Design review of a minibinder against a YCII-related protein

The target was a YCII-related domain-containing protein from Eubacteriales, possibly a single domain of it.

Target sequence: MKYFIIEGTLNSTLEIDESVMKEHIAYSQKAIERGVTLITGLKENMSGGILIMKANSIEEIKAYLNSDPLKISGSQEYNIIEFTPHYTHPQTNEWFDR

The site combined a helix face bearing both hydrophobic and charged side chains with a nearby strand and loop. The binder was a helical miniprotein of 80 residues.

Starting design: SGKKSYQKLYNVLLAIHLEARAEGLSGMEAFEVAAKEGRPILYNYLVDNLDMNKEAARNMAKSIISYFRKEVEEAEAAAQ

Co-folded model of the target and the binder:
């Protein structure tokens, strides 16, 4: 199991259709329900999302992000940072397999 | 369709703020009116139009209002 911080950056020059945003929200909520996403949030200044995810490979993360309606529409780009958890808050230990 | 969703919500706060400013309220007094009146509007839009779960909608409305507050504070500082 590998762990990733994912930073989204919104394209400030594009309007985002309400339907695309609705689809993106549904897509993100399903990933939380499947247990592959720990947290999603909005960066300060509403400049894009931030996520913590787990997967067996970076290729799985890339495939997930490439199917995101915001990515498909060109409205958000993603930066992927793999990391190894060293210390985790006790309330998150089950998600991190600790 | 074709409108930036979060910009739409920000513009709700801005419209209330501008109306309160036109009625003579200060920038921060007008912010308080916009936050109070705008929060349920933002929440209902996020839940009803974007199908956001209620907890996430509360947190998103707080984030949008917090960002708007920073923008008002910066505008007040720049006017001095």
């Amino acid at each position: 199991m590998k762990y990733f911080i994912i930073e989204g950056t919104l394209n400030s020059t594009l309007e985002i259709d309400e339907s695309v945003m609705k689809e993106h929200i549904a897509y993100s909520q399903k990933a939380i329900e499947r247990g592959v996403t720990l947290i999603t949030g909005l960066k300060e200044n509403m400049s894009g999302g931030i996520l913590i995810m787990k997967a067996n490979s970076i290729e799985e993360i890339k495939a997930y992000l490439n199917s995101d309606p915001l990515k498909i529409s060109g409205s958000q780009e993603y930066n992927i940072i793999e990391f190894t958890p060293h210390y985790t808050h006790p309330q998150t230990n089950e998600w991190f397999d600790r | 369709s074709g409108k930036k969703s979060y910009q739409k919500l920000y513009n709700v706060l801005l419209a209330i703020h501008l109306e309160a400013r036109a009625e003579g309220l200060s920038g921060m007094e007008a912010f308080e009116v916009a936050a109070k009146e705008g929060r349920p509007i933002l929440y209902n839009y996020l839940v009803d139009n974007l199908d956001m779960n209620k907890e996430a909608a509360r947190n998103m409305a707080k984030s949008i209002i917090s960002y708007f507050r920073k923008e008002v504070e910066e505008a007040e500082a720049a006017a001095q």

Initially, binder Y6 in helix 1 lay against target M21 and M46. Binder Y45 and L50 in helix 2, with the following loop, met the target helix from E18 to Q29, while binder helix 3 covered target L42, E44, N45 and M46.

All structures and outcomes here were computed predictions, untested by experiment. Each step made replacements in the incumbent, the best design so far, and was judged against it.

1. E19K+D51G was predicted to be favorable for binding and became the incumbent. Binder loop residue 51 gave up packing and a salt bridge with target K22 for a backbone hydrogen bond to target Q29, and binder L50 left target E18. Glycine may have let the loop settle more easily. Binder position 19 had no steady contact in either form, but its contribution was not isolated.

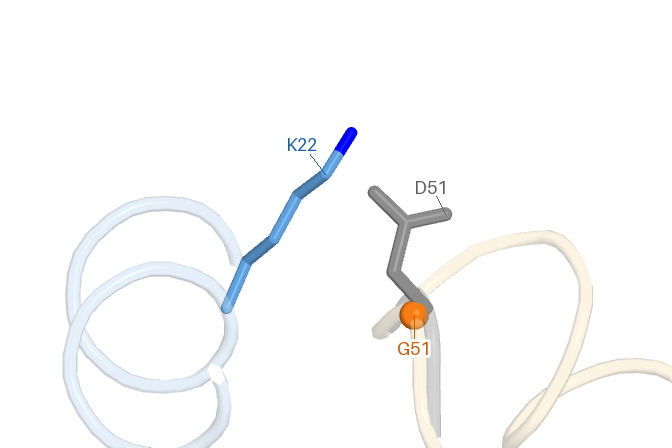
D51G beside target K22, with the old side chain gray, the new one orange and target residues blue. Only one of the repeated predictions is pictured each time, with dashes for its possible hydrogen bonds; the discussion ignores those that don't recur across predictions.

2. For binding to the target, G27A+N49K was computed to be neutral and was not kept. Binder position 27 stayed off the interface. Binder N49 had only grazed target E18 and K22, and lysine grazed K22 alone, so little was at stake.

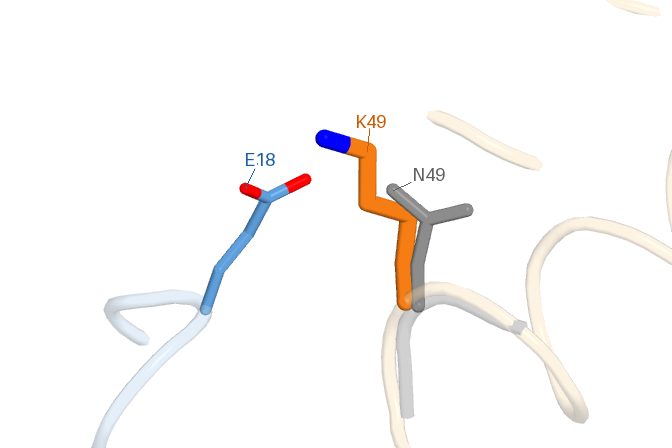
N49K shown with target E18.

3. For the G2K+Y6F variant, predicted binding persisted essentially unchanged, and the incumbent stayed. Binder position 2 remained free. In a shifted pose, binder F6 kept target M21 and M46 and added L14 and I16, hydrophobic neighbors suited to a ring without a hydroxyl. Losing the bond from binder G51 to target Q29 may have offset this.

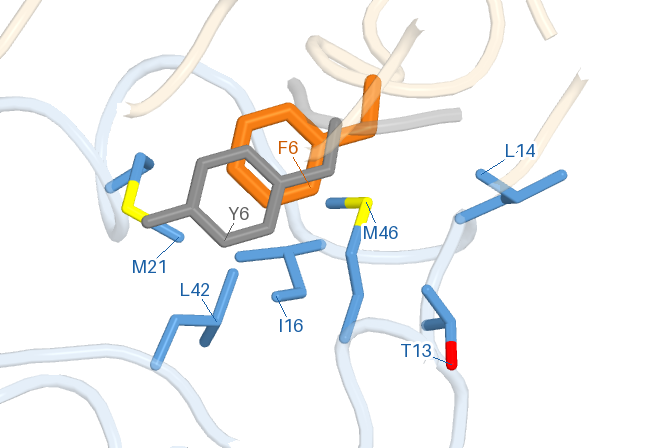
Y6F among target L14, I16, M21 and M46.

4. Carrying G2K+N53E, the design was modelled as a weaker binder than the incumbent and was dropped. The pose shifted, the previously free binder position 2 brushed target S12, and binder residue 53 kept its backbone bond to target Q29. These contacts did not explain the decline.

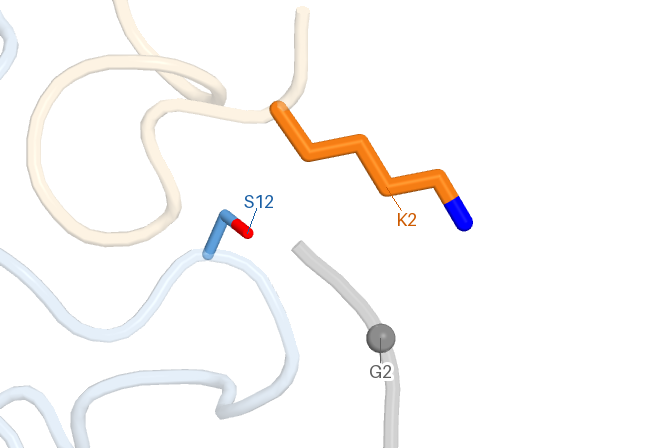
G2K near target S12, with the old binder laid onto the new pose.

5. Y6S+Y67I was unfavorable in the prediction and was discarded. Binder S6 only skimmed target L42 and M46, where tyrosine had packed against M21 and M46. Binder residue 67 kept target M46 but exchanged N45 for E44, and the shifted pose cost binder G51 its hydrogen bond. Removing both rings probably left the hydrophobic surface less well covered.

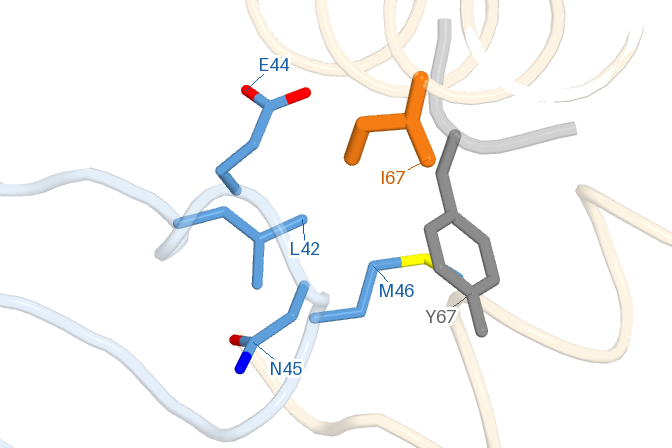
Y67I with target L42, E44, N45 and M46.

6. For predicted binding, K3L+M60V was neutral, leaving the incumbent in place. Binder position 3 gained packing against target M46, and binder V60 retained methionine's contact with target L42. Binder L50 lost target M21, perhaps cancelling any gain.

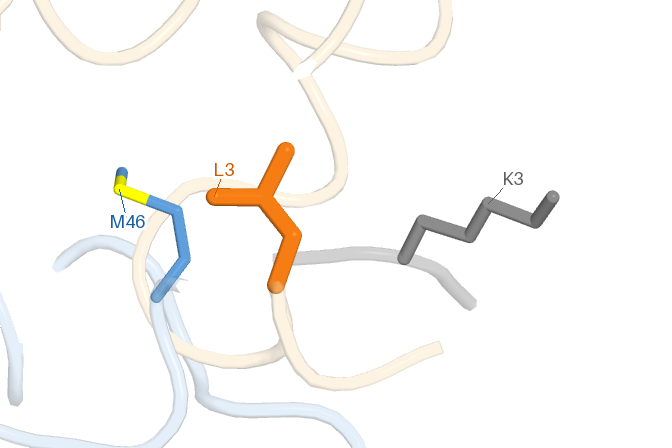
K3L beside target M46, with the old binder laid onto the new pose.

7. For the K4N+M52R+K70L variant, modelled binding deteriorated, and it was set aside. The binder adopted a different pose. Its residue 70 traded a salt bridge with target E44 for packing against E18, M21 and K22. Binder residues 4 and 52 left target I16 and I25, respectively, for glancing contacts elsewhere. The lost salt bridge and packing may have helped orient the binder.

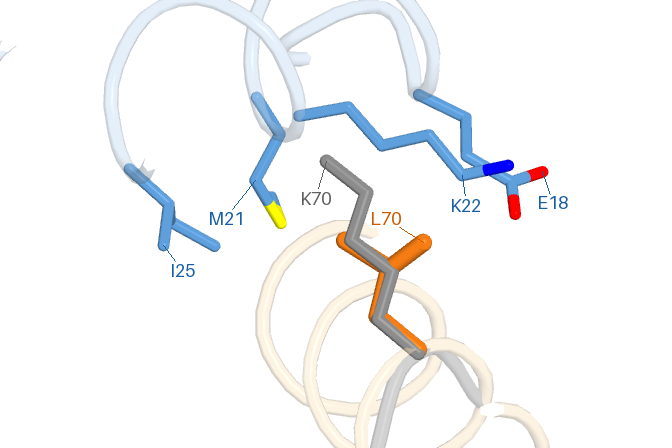
K70L with target E18, M21, K22 and I25, the old binder overlaid on the new pose.

8. With Y45E+G51D, the design was expected to bind more weakly than the incumbent, which stood. Binder Y45 had packed against and hydrogen-bonded to target E18, whereas glutamate put a like charge beside it. Binder D51 regained its salt bridge with target K22 in place of the Q29 bond, and the pose shifted. Repulsion was a plausible cause, although reversing the earlier glycine replacement could also have mattered.

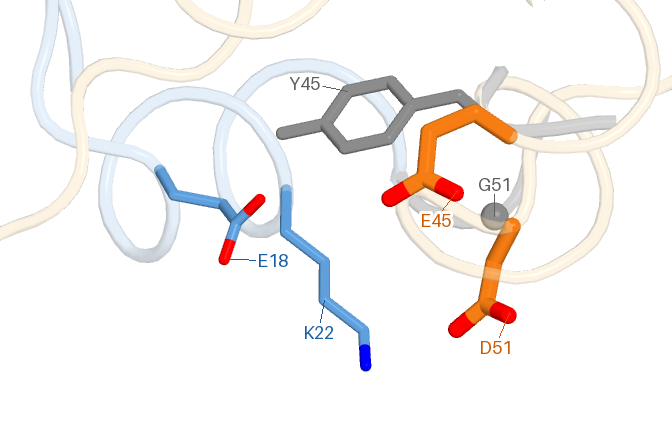
Y45E+G51D with target E18 and K22.

9. K4L+Y45H had no clear predicted effect and was not retained. Binder H45 preserved the hydrogen bond to target E18 without tyrosine's packing, while binder residue 4 loosened against target I16. Target E18 also gained a salt bridge from binder K8 and packing from binder L50, which may have compensated.

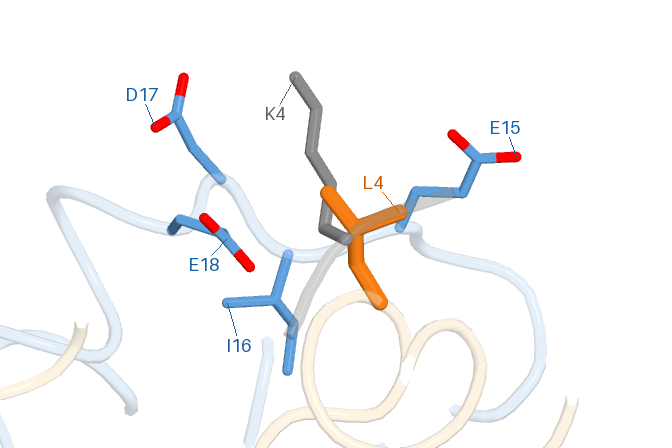
K4L alongside target E15, I16, D17 and E18.

10. For binding to the target, K4F+P40E+N44D was predicted to be highly beneficial and became the incumbent. Binder F4 kept target I16, added a backbone-to-backbone bond to it, and reached M21. As the pose shifted, binder G2 bonded to the target E18 backbone, binder K3 formed a salt bridge with target D17, and binder Y10 met target M46, though binder G51 lost Q29. Binder positions 40 and 44 made no steady contact, but removing a proline may have steadied helix 2, so the ring alone could not be credited.

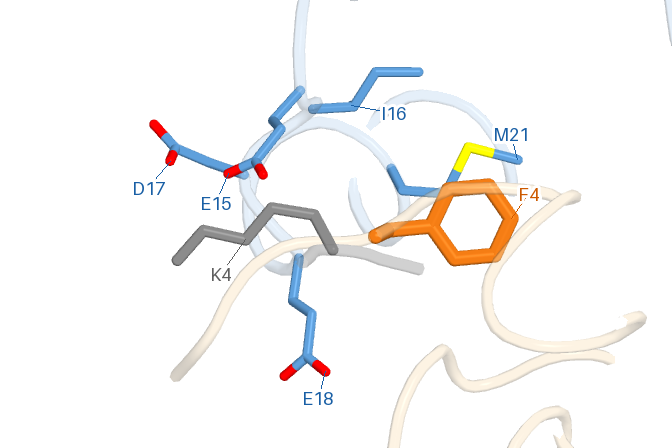
K4F with target E15 through E18 and M21.

11. For the F4K+N49K variant, computed binding improved, making it the incumbent. Binder residue 4 moved from target I16 and M21 to S12, T13 and L14 as the pose shifted. Binder G2 switched its backbone bonding from target E18 to N45 and M46, binder S5 gained target L10, and binder K3 lost target E15 and D17. Binder K49 merely brushed target K22. Phenylalanine was thus dispensable, and the rearranged N-terminus possibly fitted better.

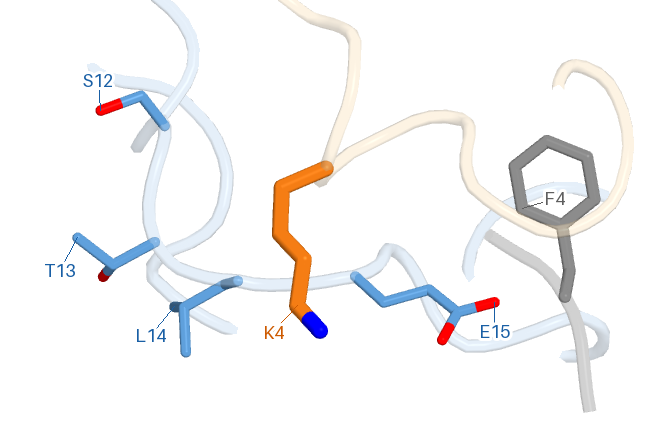
F4K by target S12, T13, L14 and E15, with the old binder laid onto the new pose.

12. Carrying S5V+Y6W+K70N, the design was predicted to bind more weakly than the incumbent and was rejected. Binder V5 lost serine's hydrogen bond to the target N11 backbone, and neither it nor binder W6 packed against target L10. Binder N70 kept the hydrogen bond to target N45 but, being uncharged, lost the E44 salt bridge. Binder G2 also lost its bonds to target N45 and M46, suggesting that the larger side chains disturbed the N-terminus.

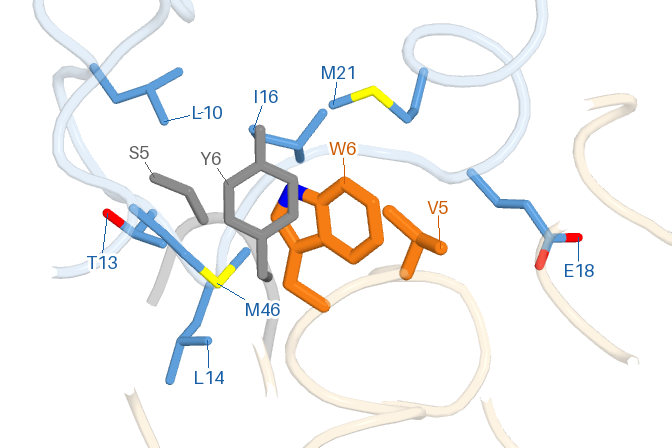
S5V+Y6W amid target L10, T13, L14, I16, E18, M21 and M46.

13. K4L+N53R was strongly unfavorable in the model, and the incumbent remained. Binder residue 4 left target S12, T13 and L14 for I16, E18 and M21, while binder G2 returned to target E18 and binder S5 lost target L10. Binder R53 kept its backbone bond to target Q29 and added a salt bridge with E33, without rescuing the variant. K4L had been tolerated in step 9, so any harm from it probably depended on the newer arrangement or its partner replacement.

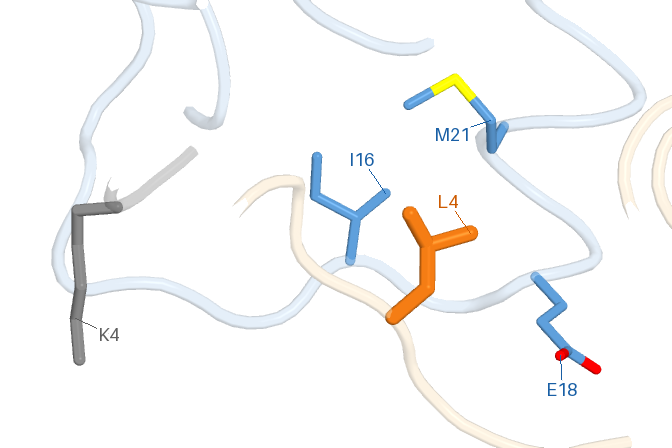
K4L with target I16, E18 and M21, the old binder overlaid on the new pose.

14. For predicted binding, S5Y+K8H was severely detrimental and was dropped. Binder Y5 reached a broad patch including target M21, L42, M46 and Q76, but gave up serine's bonds to target N11 and I16. Binder H8 lost lysine's salt bridge with target E18, and binder G2 lost its backbone bonds as the pose shifted. The bulky ring may have gained its contacts by displacing more useful ones.

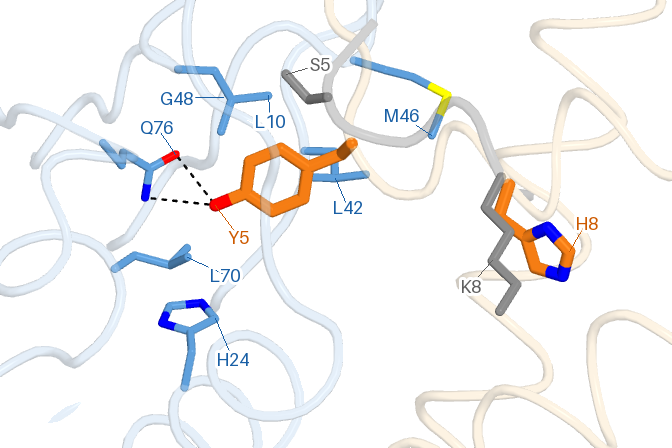
S5Y+K8H with target L10, L42, M46 and Q76, the old binder overlaid on the new pose.

15. For the K4V+Y6V variant, binding was predicted to deteriorate, so the incumbent stayed. Binder V6 retained target M46 but lost L10, I16 and M21, presumably being too short to span them. Binder V4 moved to target I16, E18 and M21, and binder G2 again left target N45 and M46 for E18.

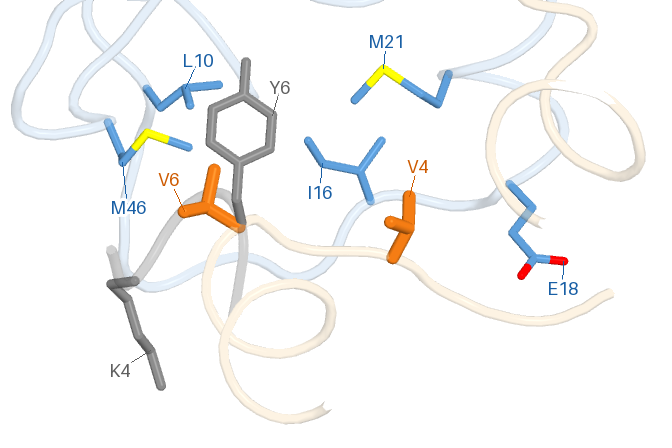
K4V+Y6V with target L10, I16, E18, M21 and M46, the old binder overlaid on the new pose.

16. With L50K+S63I, the design was modelled as a far weaker binder than the incumbent and was discarded. It could not be placed reliably on the target, so its contacts were unknown. Binder L50 had rested against target M21, K22 and I25, whereas binder S63 had only grazed target L42 and M46. A positive charge on a hydrophobic patch beside another lysine was a likely problem, though S63I could not be cleared.

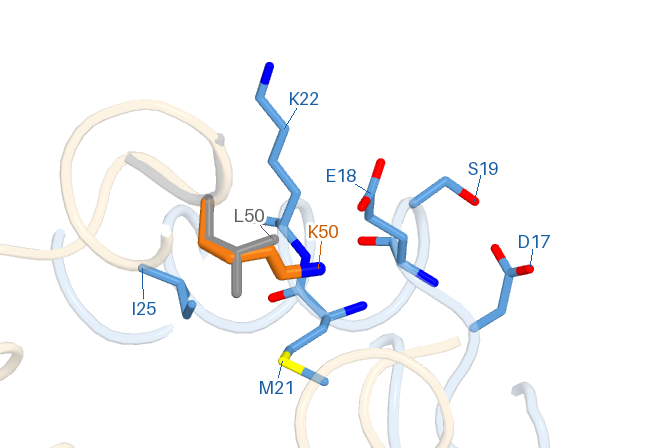
L50K near target E18, M21, K22 and I25, with the variant laid onto the earlier design's pose.

17. G2R+Y45K was computed to be unfavorable and was not kept. Neither new residue held a steady contact: binder position 2 lost its backbone bonds to target N45 and M46, and binder position 45 lost its hydrogen bond and packing with target E18. Glycine's flexibility may have allowed the close backbone approach, and lysine did not pair with E18 despite its opposite charge.

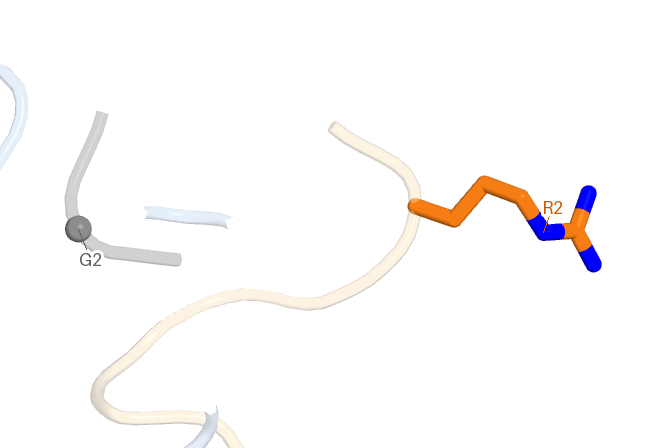
G2R with the old binder laid onto the new pose and no target residue near enough to draw.

The best design came from step 11 and was predicted to bind far better than the start. It carried E19K+P40E+N44D+N49K+D51G, with position 4 restored to lysine. Of these replacements, only G51 made a firm target contact, so much of the gain was probably indirect.

Final design: SGKKSYQKLYNVLLAIHLKARAEGLSGMEAFEVAAKEGREILYDYLVDKLGMNKEAARNMAKSIISYFRKEVEEAEAAAQ

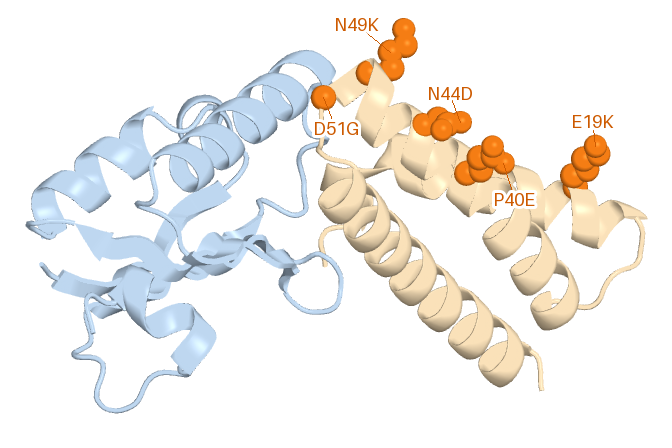
The final complex, with the target pale blue, the binder pale orange and side chains differing from the start as orange spheres.

Overall, the predictions favored an aromatic ring of tyrosine's size at binder position 6, spanning target L10, I16, M21 and M46, and leucine at position 50 against target M21 and I25. Binder M52, M60, I64 and Y67 completed the hydrophobic cover, with valine tolerated at 60. At the binder's N-terminus, they favored glycine at 2 against the target N45 and M46 backbone, lysine at 4 along the target loop, and a small hydrogen-bonding serine at 5. Around the edge, binder K8 and a hydrogen-bonding ring at 45 served target E18, binder K70 paired with target E44, and the binder backbone at 51 and 53 held target Q29.

Disfavored designs put bulk at binder position 5, small residues at 6, a charge at 45 or 50, an uncharged residue at 70 or, in the final arrangement, an aliphatic residue at 4. Because replacements always came in combination, each of these preferences remained an inference.